Researcher: The target is a lactococcin 972 family bacteriocin from Lactobacillaceae.

Target sequence: MNIKKTAIVLLASTSLGISIGSTINQNTAQAFSWHSSAIPTKLQGYWYATANHHQGVGIYRHYIRYSGEKAAHITKWRYAGNHFYKFHYTHSGGFTILLHYFGPHKITMDSFWHSYFR

Starting minibinder sequence: SPKAAKAAALKVMLEALLEMAILMGENSKKDIKDHPDDKDAELKVMKESEALGKRMKAAEDSNDLALVIEEAPKIAKEFKGTVEAYAKLN

Here is the predicted structure of the unmutated complex.
Amino acid sequence: MNIKKTAIVLLASTSLGISIGSTINQNTAQAFSWHSSAIPTKLQGYWYATANHHQGVGIYRHYIRYSGEKAAHITKWRYAGNHFYKFHYTHSGGFTILLHYFGPHKITMDSFWHSYFR
Amino acid sequence: SPKAAKAAALKVMLEALLEMAILMGENSKKDIKDHPDDKDAELKVMKESEALGKRMKAAEDSNDLALVIEEAPKIAKEFKGTVEAYAKLN
């Protein structure tokens, strides 16, 4: 049936087991750096919200803007593994924007269940 | 500081768990359509994954070290239960 589902269960169980029984600051397998360069080109563009096609999110070189909101000025981004990307923005109070890249036509943003397409 | 080091380590755990919650929740959302006989159980997993994911992100992003130290183990324990429920659907 679903090899992806079995893999998710295995990875989640492994992550829980590592967290409970081992040092968390061990080589976490990805010391992915933060970059102050432009957001990766493959993420850039305007993405329409699946739930409401009149809404969306624009991703540009150094800012992200949800429709109807002020632009978030992106100071750095980081690849976080498993096709996830994190963005740090000015005056965030420590909050980050989280993107899951499914492919050229689908992402999810922030609330990780809200999908966008183009 | 030992408190800051502990909180930082727990944030690494929270990042990994958050990625898994997102993947699990998205897959459960798709399975509601594909497996109507399991709809209620898949919906429960999807909603739990979303709620826990929001808590994971809030704790990971927090500057309140005491909050991170208190919340991260609770979140991990609750997430373990959700993963176990999800595994039974497969």

Modeller: All structures, and all gains or losses in binding, are computed rather than measured.

Researcher: How do the binder swaps E15Q and N90D affect the favourability of binding?

Modeller: It is predicted to fall sharply. Binder Glu15 originally forms salt bridges with target Arg78 and Lys86, while Asn90 only grazes the target. The variant has no reliable pose. Losing the charge at 15 is a plausible cause, though neither swap is isolated.

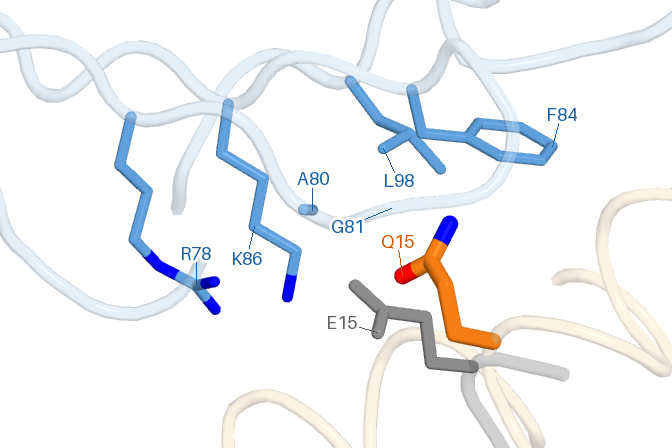
E15Q near target Arg78 and Lys86, with the old side chain gray, the new one orange and target residues blue. Each close-up shows one of several predicted models, with close polar atoms joined by dashes; only those that persist from model to model count as bonds in the text.

Researcher: True or false: E26R, E60M and V83F change binding very little.

Modeller: False; predicted binding deteriorates greatly, with no dependable pose. In the parent sequence, our best so far, Glu26 lies against target Phe102 and Trp113, Glu60 pairs with target Lys86, and Val83 meets target Ala12. Altered charge or extra bulk could be responsible.

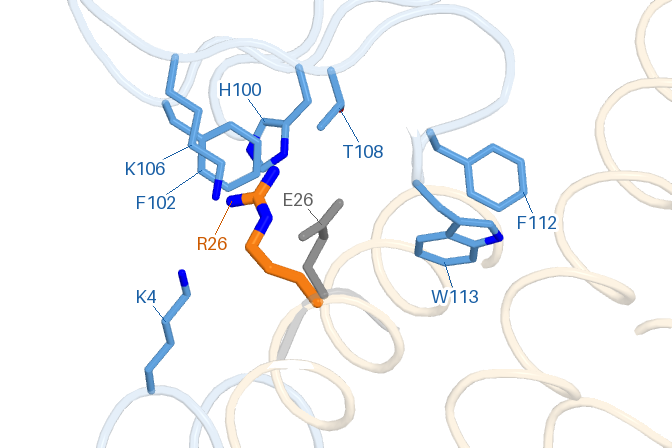
E26R, overlaid on the earlier pose, near target Phe102, Lys106 and Trp113.

Researcher: Could M20A give the binder a tighter hold?

Modeller: Yes, a tighter predicted hold, so it joins the parent sequence. In the binder's first helix, alanine touches target Leu11 and Ala12 just as methionine does. The smaller side chain may let the helices settle together: binder Ala16 now reaches target Ser15, and contacts around target Phe112 and Trp113 rearrange.

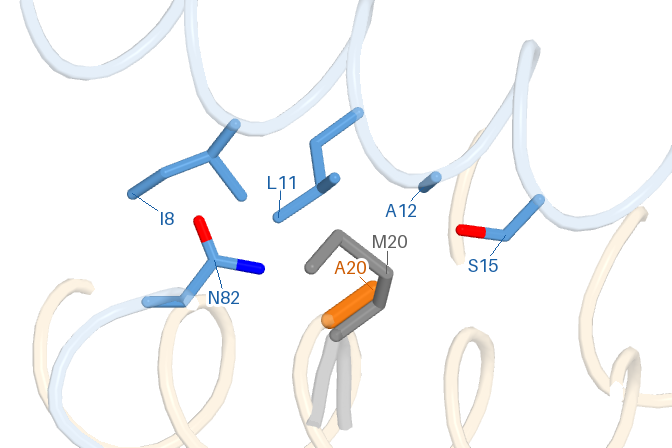
M20A beside target Leu11, Ala12 and Ser15.

Researcher: Is the variant with L17M and E26H a better binder than the parent sequence?

Modeller: Yes, it is predicted to be better, and both swaps stay. Binder residue 17 keeps target Ser15 but loses Leu16. Binder His26 keeps target Phe102, loses Trp113 and hydrogen-bonds to Lys106. A polar ring may suit that mixed aromatic and polar patch, though either swap could explain the gain.

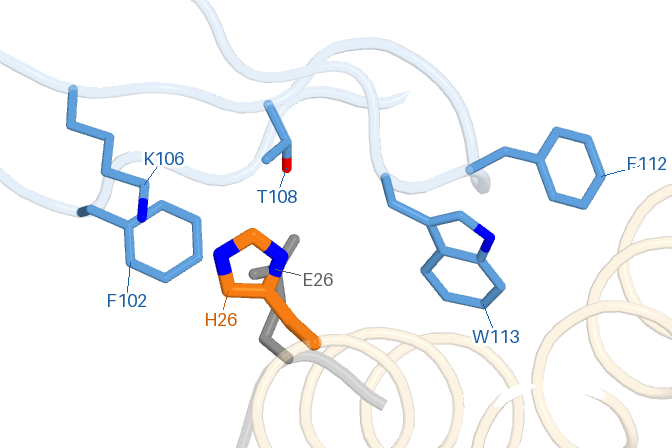
E26H near target Phe102, Lys106 and Trp113.

Researcher: Claim: G25Y with G53Y makes a better binder. Agree or disagree?

Modeller: Disagree; predicted binding is far worse. Binder Gly25 has no stable target contact, and Gly53, in the second helix, only brushes target Phe112. Two large rings may overcrowd this region, but there is no trustworthy pose to confirm it.

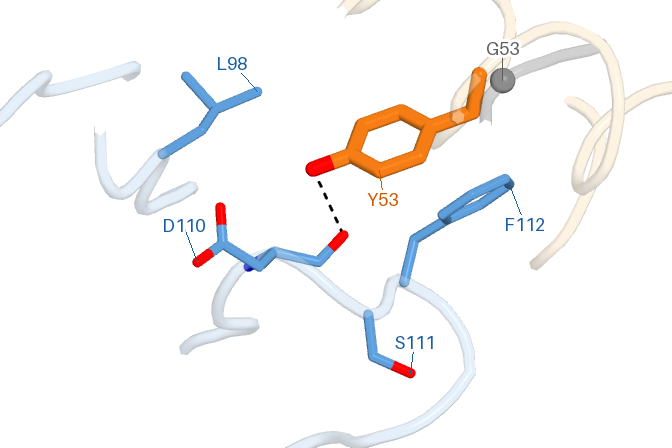
G53Y near target Ser111 and Phe112.

Researcher: Is the variant with E19I and E60D tighter or looser?

Modeller: Tighter, by prediction, and both carry forward. Binder Ile19 gives up glutamate's hydrogen bond to target Asn82 but stays against Ala80 and Phe84, a nonpolar surface that plausibly prefers isoleucine. Binder Asp60 preserves the salt bridge to target Lys86, while binder Asp61 loses its bond to target Thr96's backbone. The swaps' separate contributions are unknown.

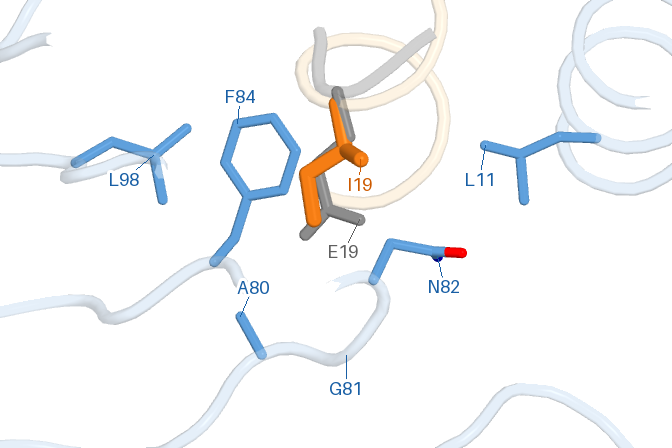
E19I beside target Ala80, Asn82 and Phe84.

Researcher: What do K80S and Y86D do to the favourability of binding?

Modeller: It is predicted to stay about the same, so neither is kept. In the binder's third helix, residue 80 still touches target Leu16. Residue 86 trades packing against target Lys5, Ile8 and Val9 for a salt bridge to Lys5, keeping its backbone hydrogen bond. Those changes may cancel.

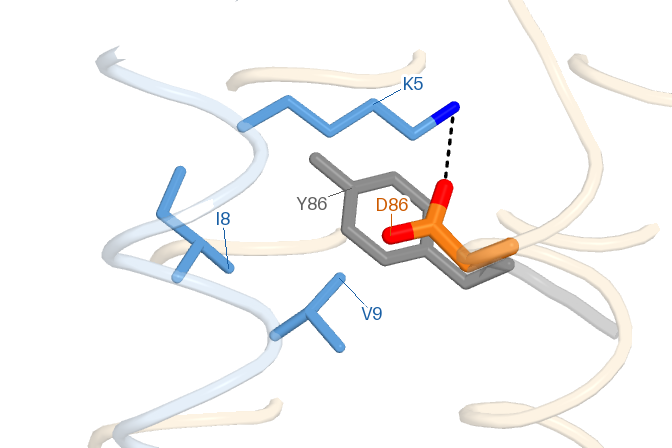
Y86D near target Lys5, Ile8 and Val9.

Researcher: True or false: D60Q with L89M makes little difference.

Modeller: False; modelled binding worsens. Binder Gln60 offers target Lys86 a hydrogen bond in place of a salt bridge, probably a poorer exchange. Residue 89, in the binder's tail, keeps its backbone hydrogen bond to target Lys5.

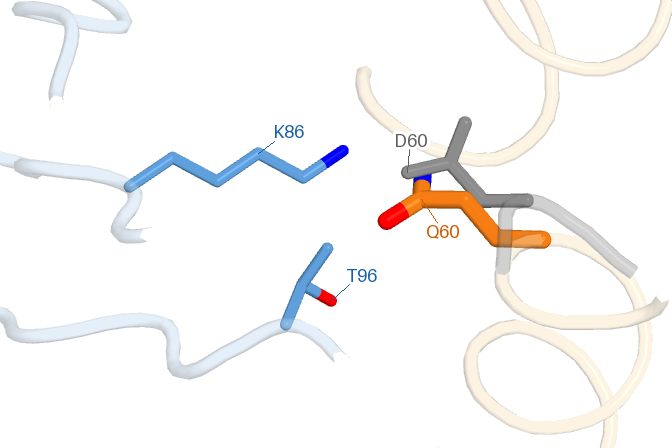
D60Q near target Lys86 and Thr96.

Researcher: Could G53D and K57R tighten the hold?

Modeller: No, the predicted hold is far looser. Binder Arg57 adds a salt bridge to target Asp110, but Asp53 finds no steady partner, and binder Tyr86 loses its backbone bond to target Lys5. An unpaired charge near target Phe112 may be costly; the contacts alone don't explain so large a drop.

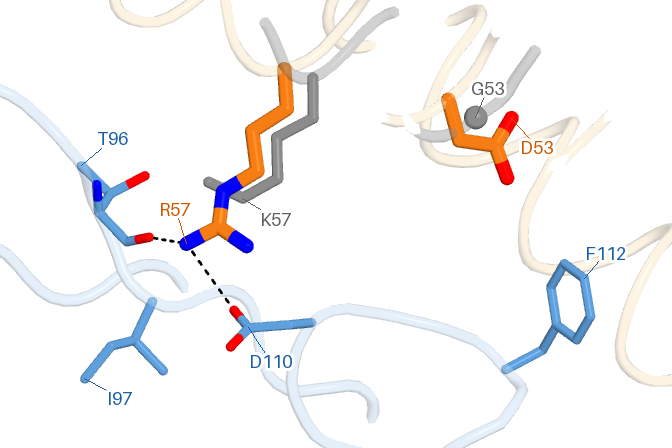
K57R and G53D near target Thr96, Asp110 and Phe112.

Researcher: Is the E50P variant a better binder?

Modeller: No, it is predicted to be much poorer, and cannot be placed reliably. Binder Glu50 rests against target Phe112 and Trp113 and hydrogen-bonds to the latter. Proline's side chain cannot make that bond and probably distorts the second helix.

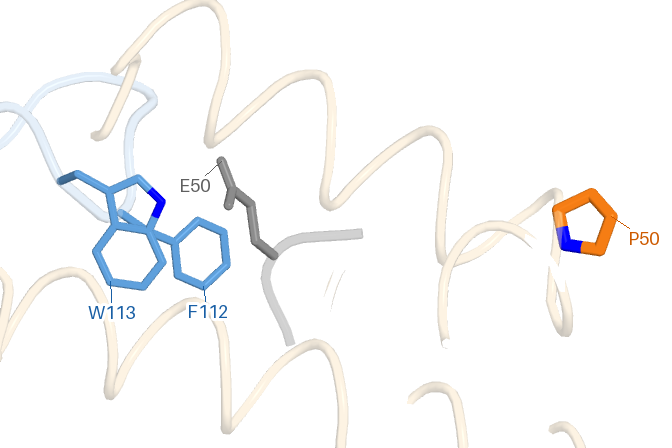
E50P, overlaid on the earlier pose, beside target Phe112 and Trp113.

Researcher: Claim: A20M, K57N and D61I together improve on the parent sequence. Agree?

Modeller: Disagree; computed binding is far worse, and the pose is uncertain. Position 20 regains the methionine that fared worse earlier. The other swaps also endanger hydrogen bonds from binder Lys57 and Asp61 to target Thr96, so all three may contribute.

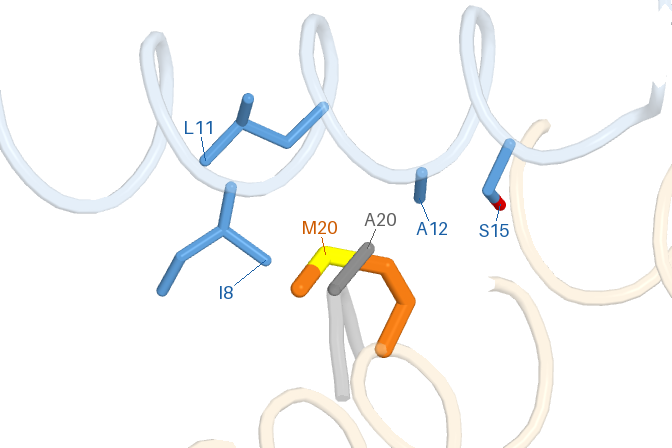
A20M beside target Leu11 and Ala12.

Researcher: Does D60L make binding tighter or looser?

Modeller: Looser, in the prediction. Leucine loses the salt bridge to target Lys86 and makes no lasting contact in return. This lone swap supports a preference for negative charge at binder position 60, consistent with the methionine and glutamine variants.

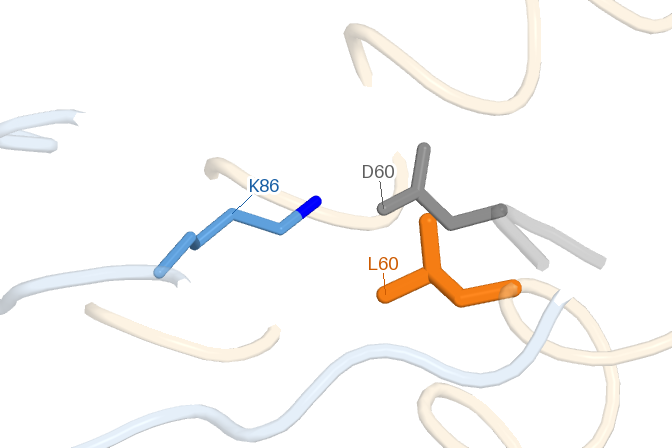
D60L near target Lys86.

Researcher: How does the favourability of binding respond to L23I, G53V and L89M?

Modeller: It is predicted to rise, and all three enter the parent sequence. Binder Ile23 retains target Ile8 and Phe84, Met89 retains the backbone bond to target Lys5, and Val53 now meets target Ser111. Elsewhere, binder Ile19 reaches target Asn82, Ser49 reaches target Phe112, and Lys57 forms a salt bridge with target Asp110. The fit appears snugger, but no single swap earns the credit.

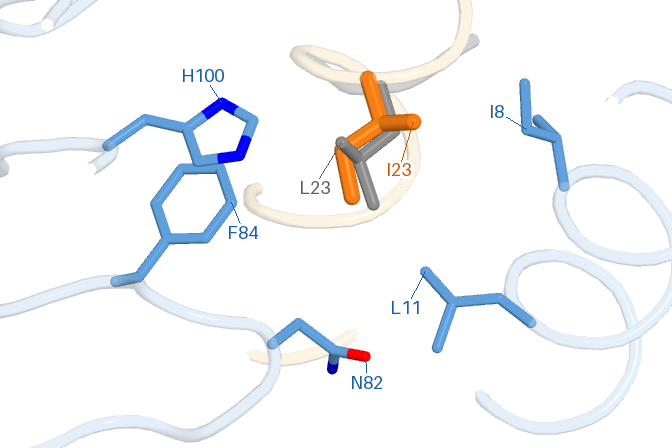
L23I near target Ile8 and Phe84.

Researcher: True or false: K6L, S49F and D61S leave binding much as it is.

Modeller: False; predicted binding deteriorates severely, and the pose shifts. Binder position 6 has no steady contact either way, and 49 still touches target Phe112. Binder Ser61 keeps target Phe95 but loses the hydrogen bonds to Thr96, perhaps releasing an anchor. The first helix also loses contacts with target Ser15, Ile18 and Ser19.

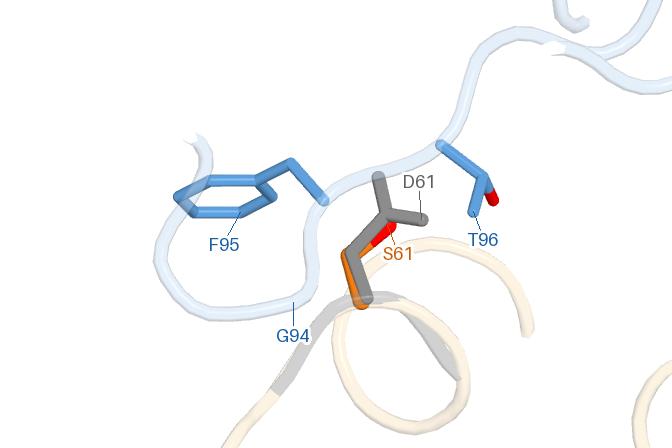
D61S near target Phe95 and Thr96, with the old binder overlaid on the new pose.

Researcher: Could A20E and G25V strengthen the hold?

Modeller: No, the expected hold is much looser, with no convincing pose. Glutamate would bring bulk and charge where binder Ala20 meets nonpolar target Leu11 and Ala12. Valine might crowd target Phe112, which binder Gly25 only skims.

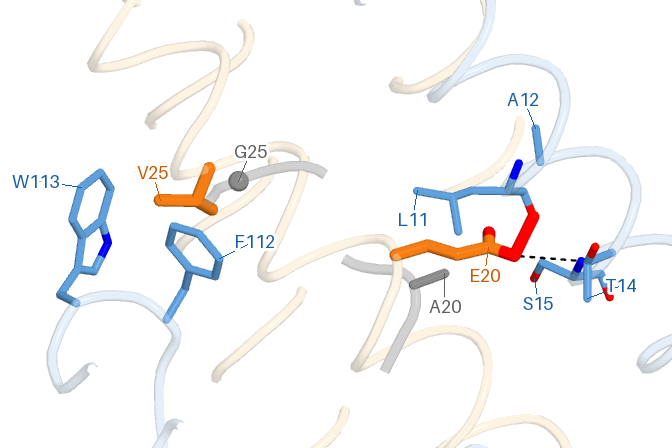
A20E and G25V near target Leu11, Ala12 and Phe112.

Researcher: Does the variant with G25S and E50A bind better than the parent sequence?

Modeller: No, it is predicted to be poorer. Binder Ser25 gains packing against target Phe112, while Ala50 keeps both aromatic neighbours but loses the hydrogen bond to target Trp113. Binder Met46 and Ser49 also lose target Phe112, and Val12 loses target Ile18. Either swap could be responsible.

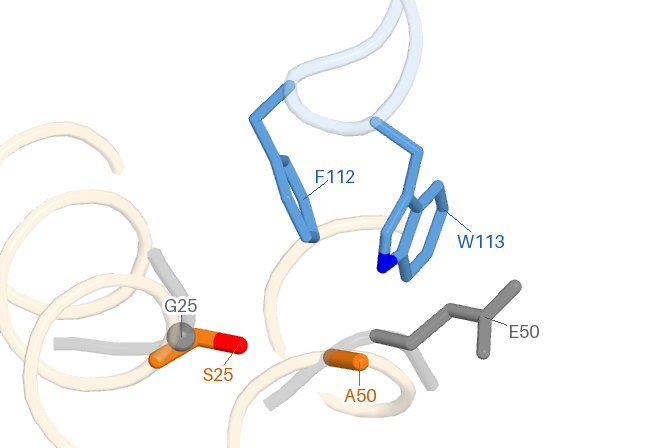
E50A and G25S beside target Phe112 and Trp113.

Researcher: Which variant ranks best overall?

Modeller: The one carrying L17M, E19I, M20A, L23I, E26H, G53V, E60D and L89M. Its interface is confidently modelled, and its predicted binding is far better than the starting binder's.

Its sequence is: SPKAAKAAALKVMLEAMLIAAIIMGHNSKKDIKDHPDDKDAELKVMKESEALVKRMKAADDSNDLALVIEEAPKIAKEFKGTVEAYAKMN

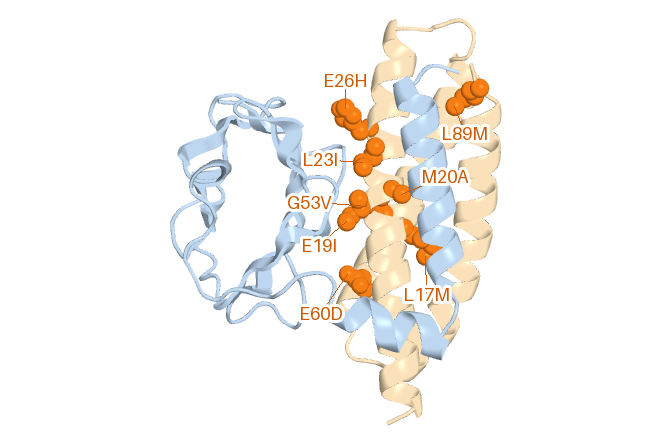
The final complex, with the target pale blue, the binder pale orange and side chains that differ from the start as orange spheres.

Researcher: What does this target want from a binder?

Modeller: The predictions favour acidic residues at binder position 15, facing target Arg78 and Lys86, and at 60, facing Lys86. They favour small alanine at 20 against the target's helix, and nonpolar side chains at 19, 22 and 23 around target Phe84. Binder Glu50 supplies a hydrogen bond to target Trp113, as Lys57 and Asp61 do to target Thr96. Histidine at 26 and valine at 53 also appear to fit.

They disfavour removing those charges and hydrogen bonds, bulk at 20, proline at 50, and possibly aspartate or tyrosine at 53 or any enlargement of Gly25. Only positions 20, 50 and 60 are varied alone, so the other preferences are less certain.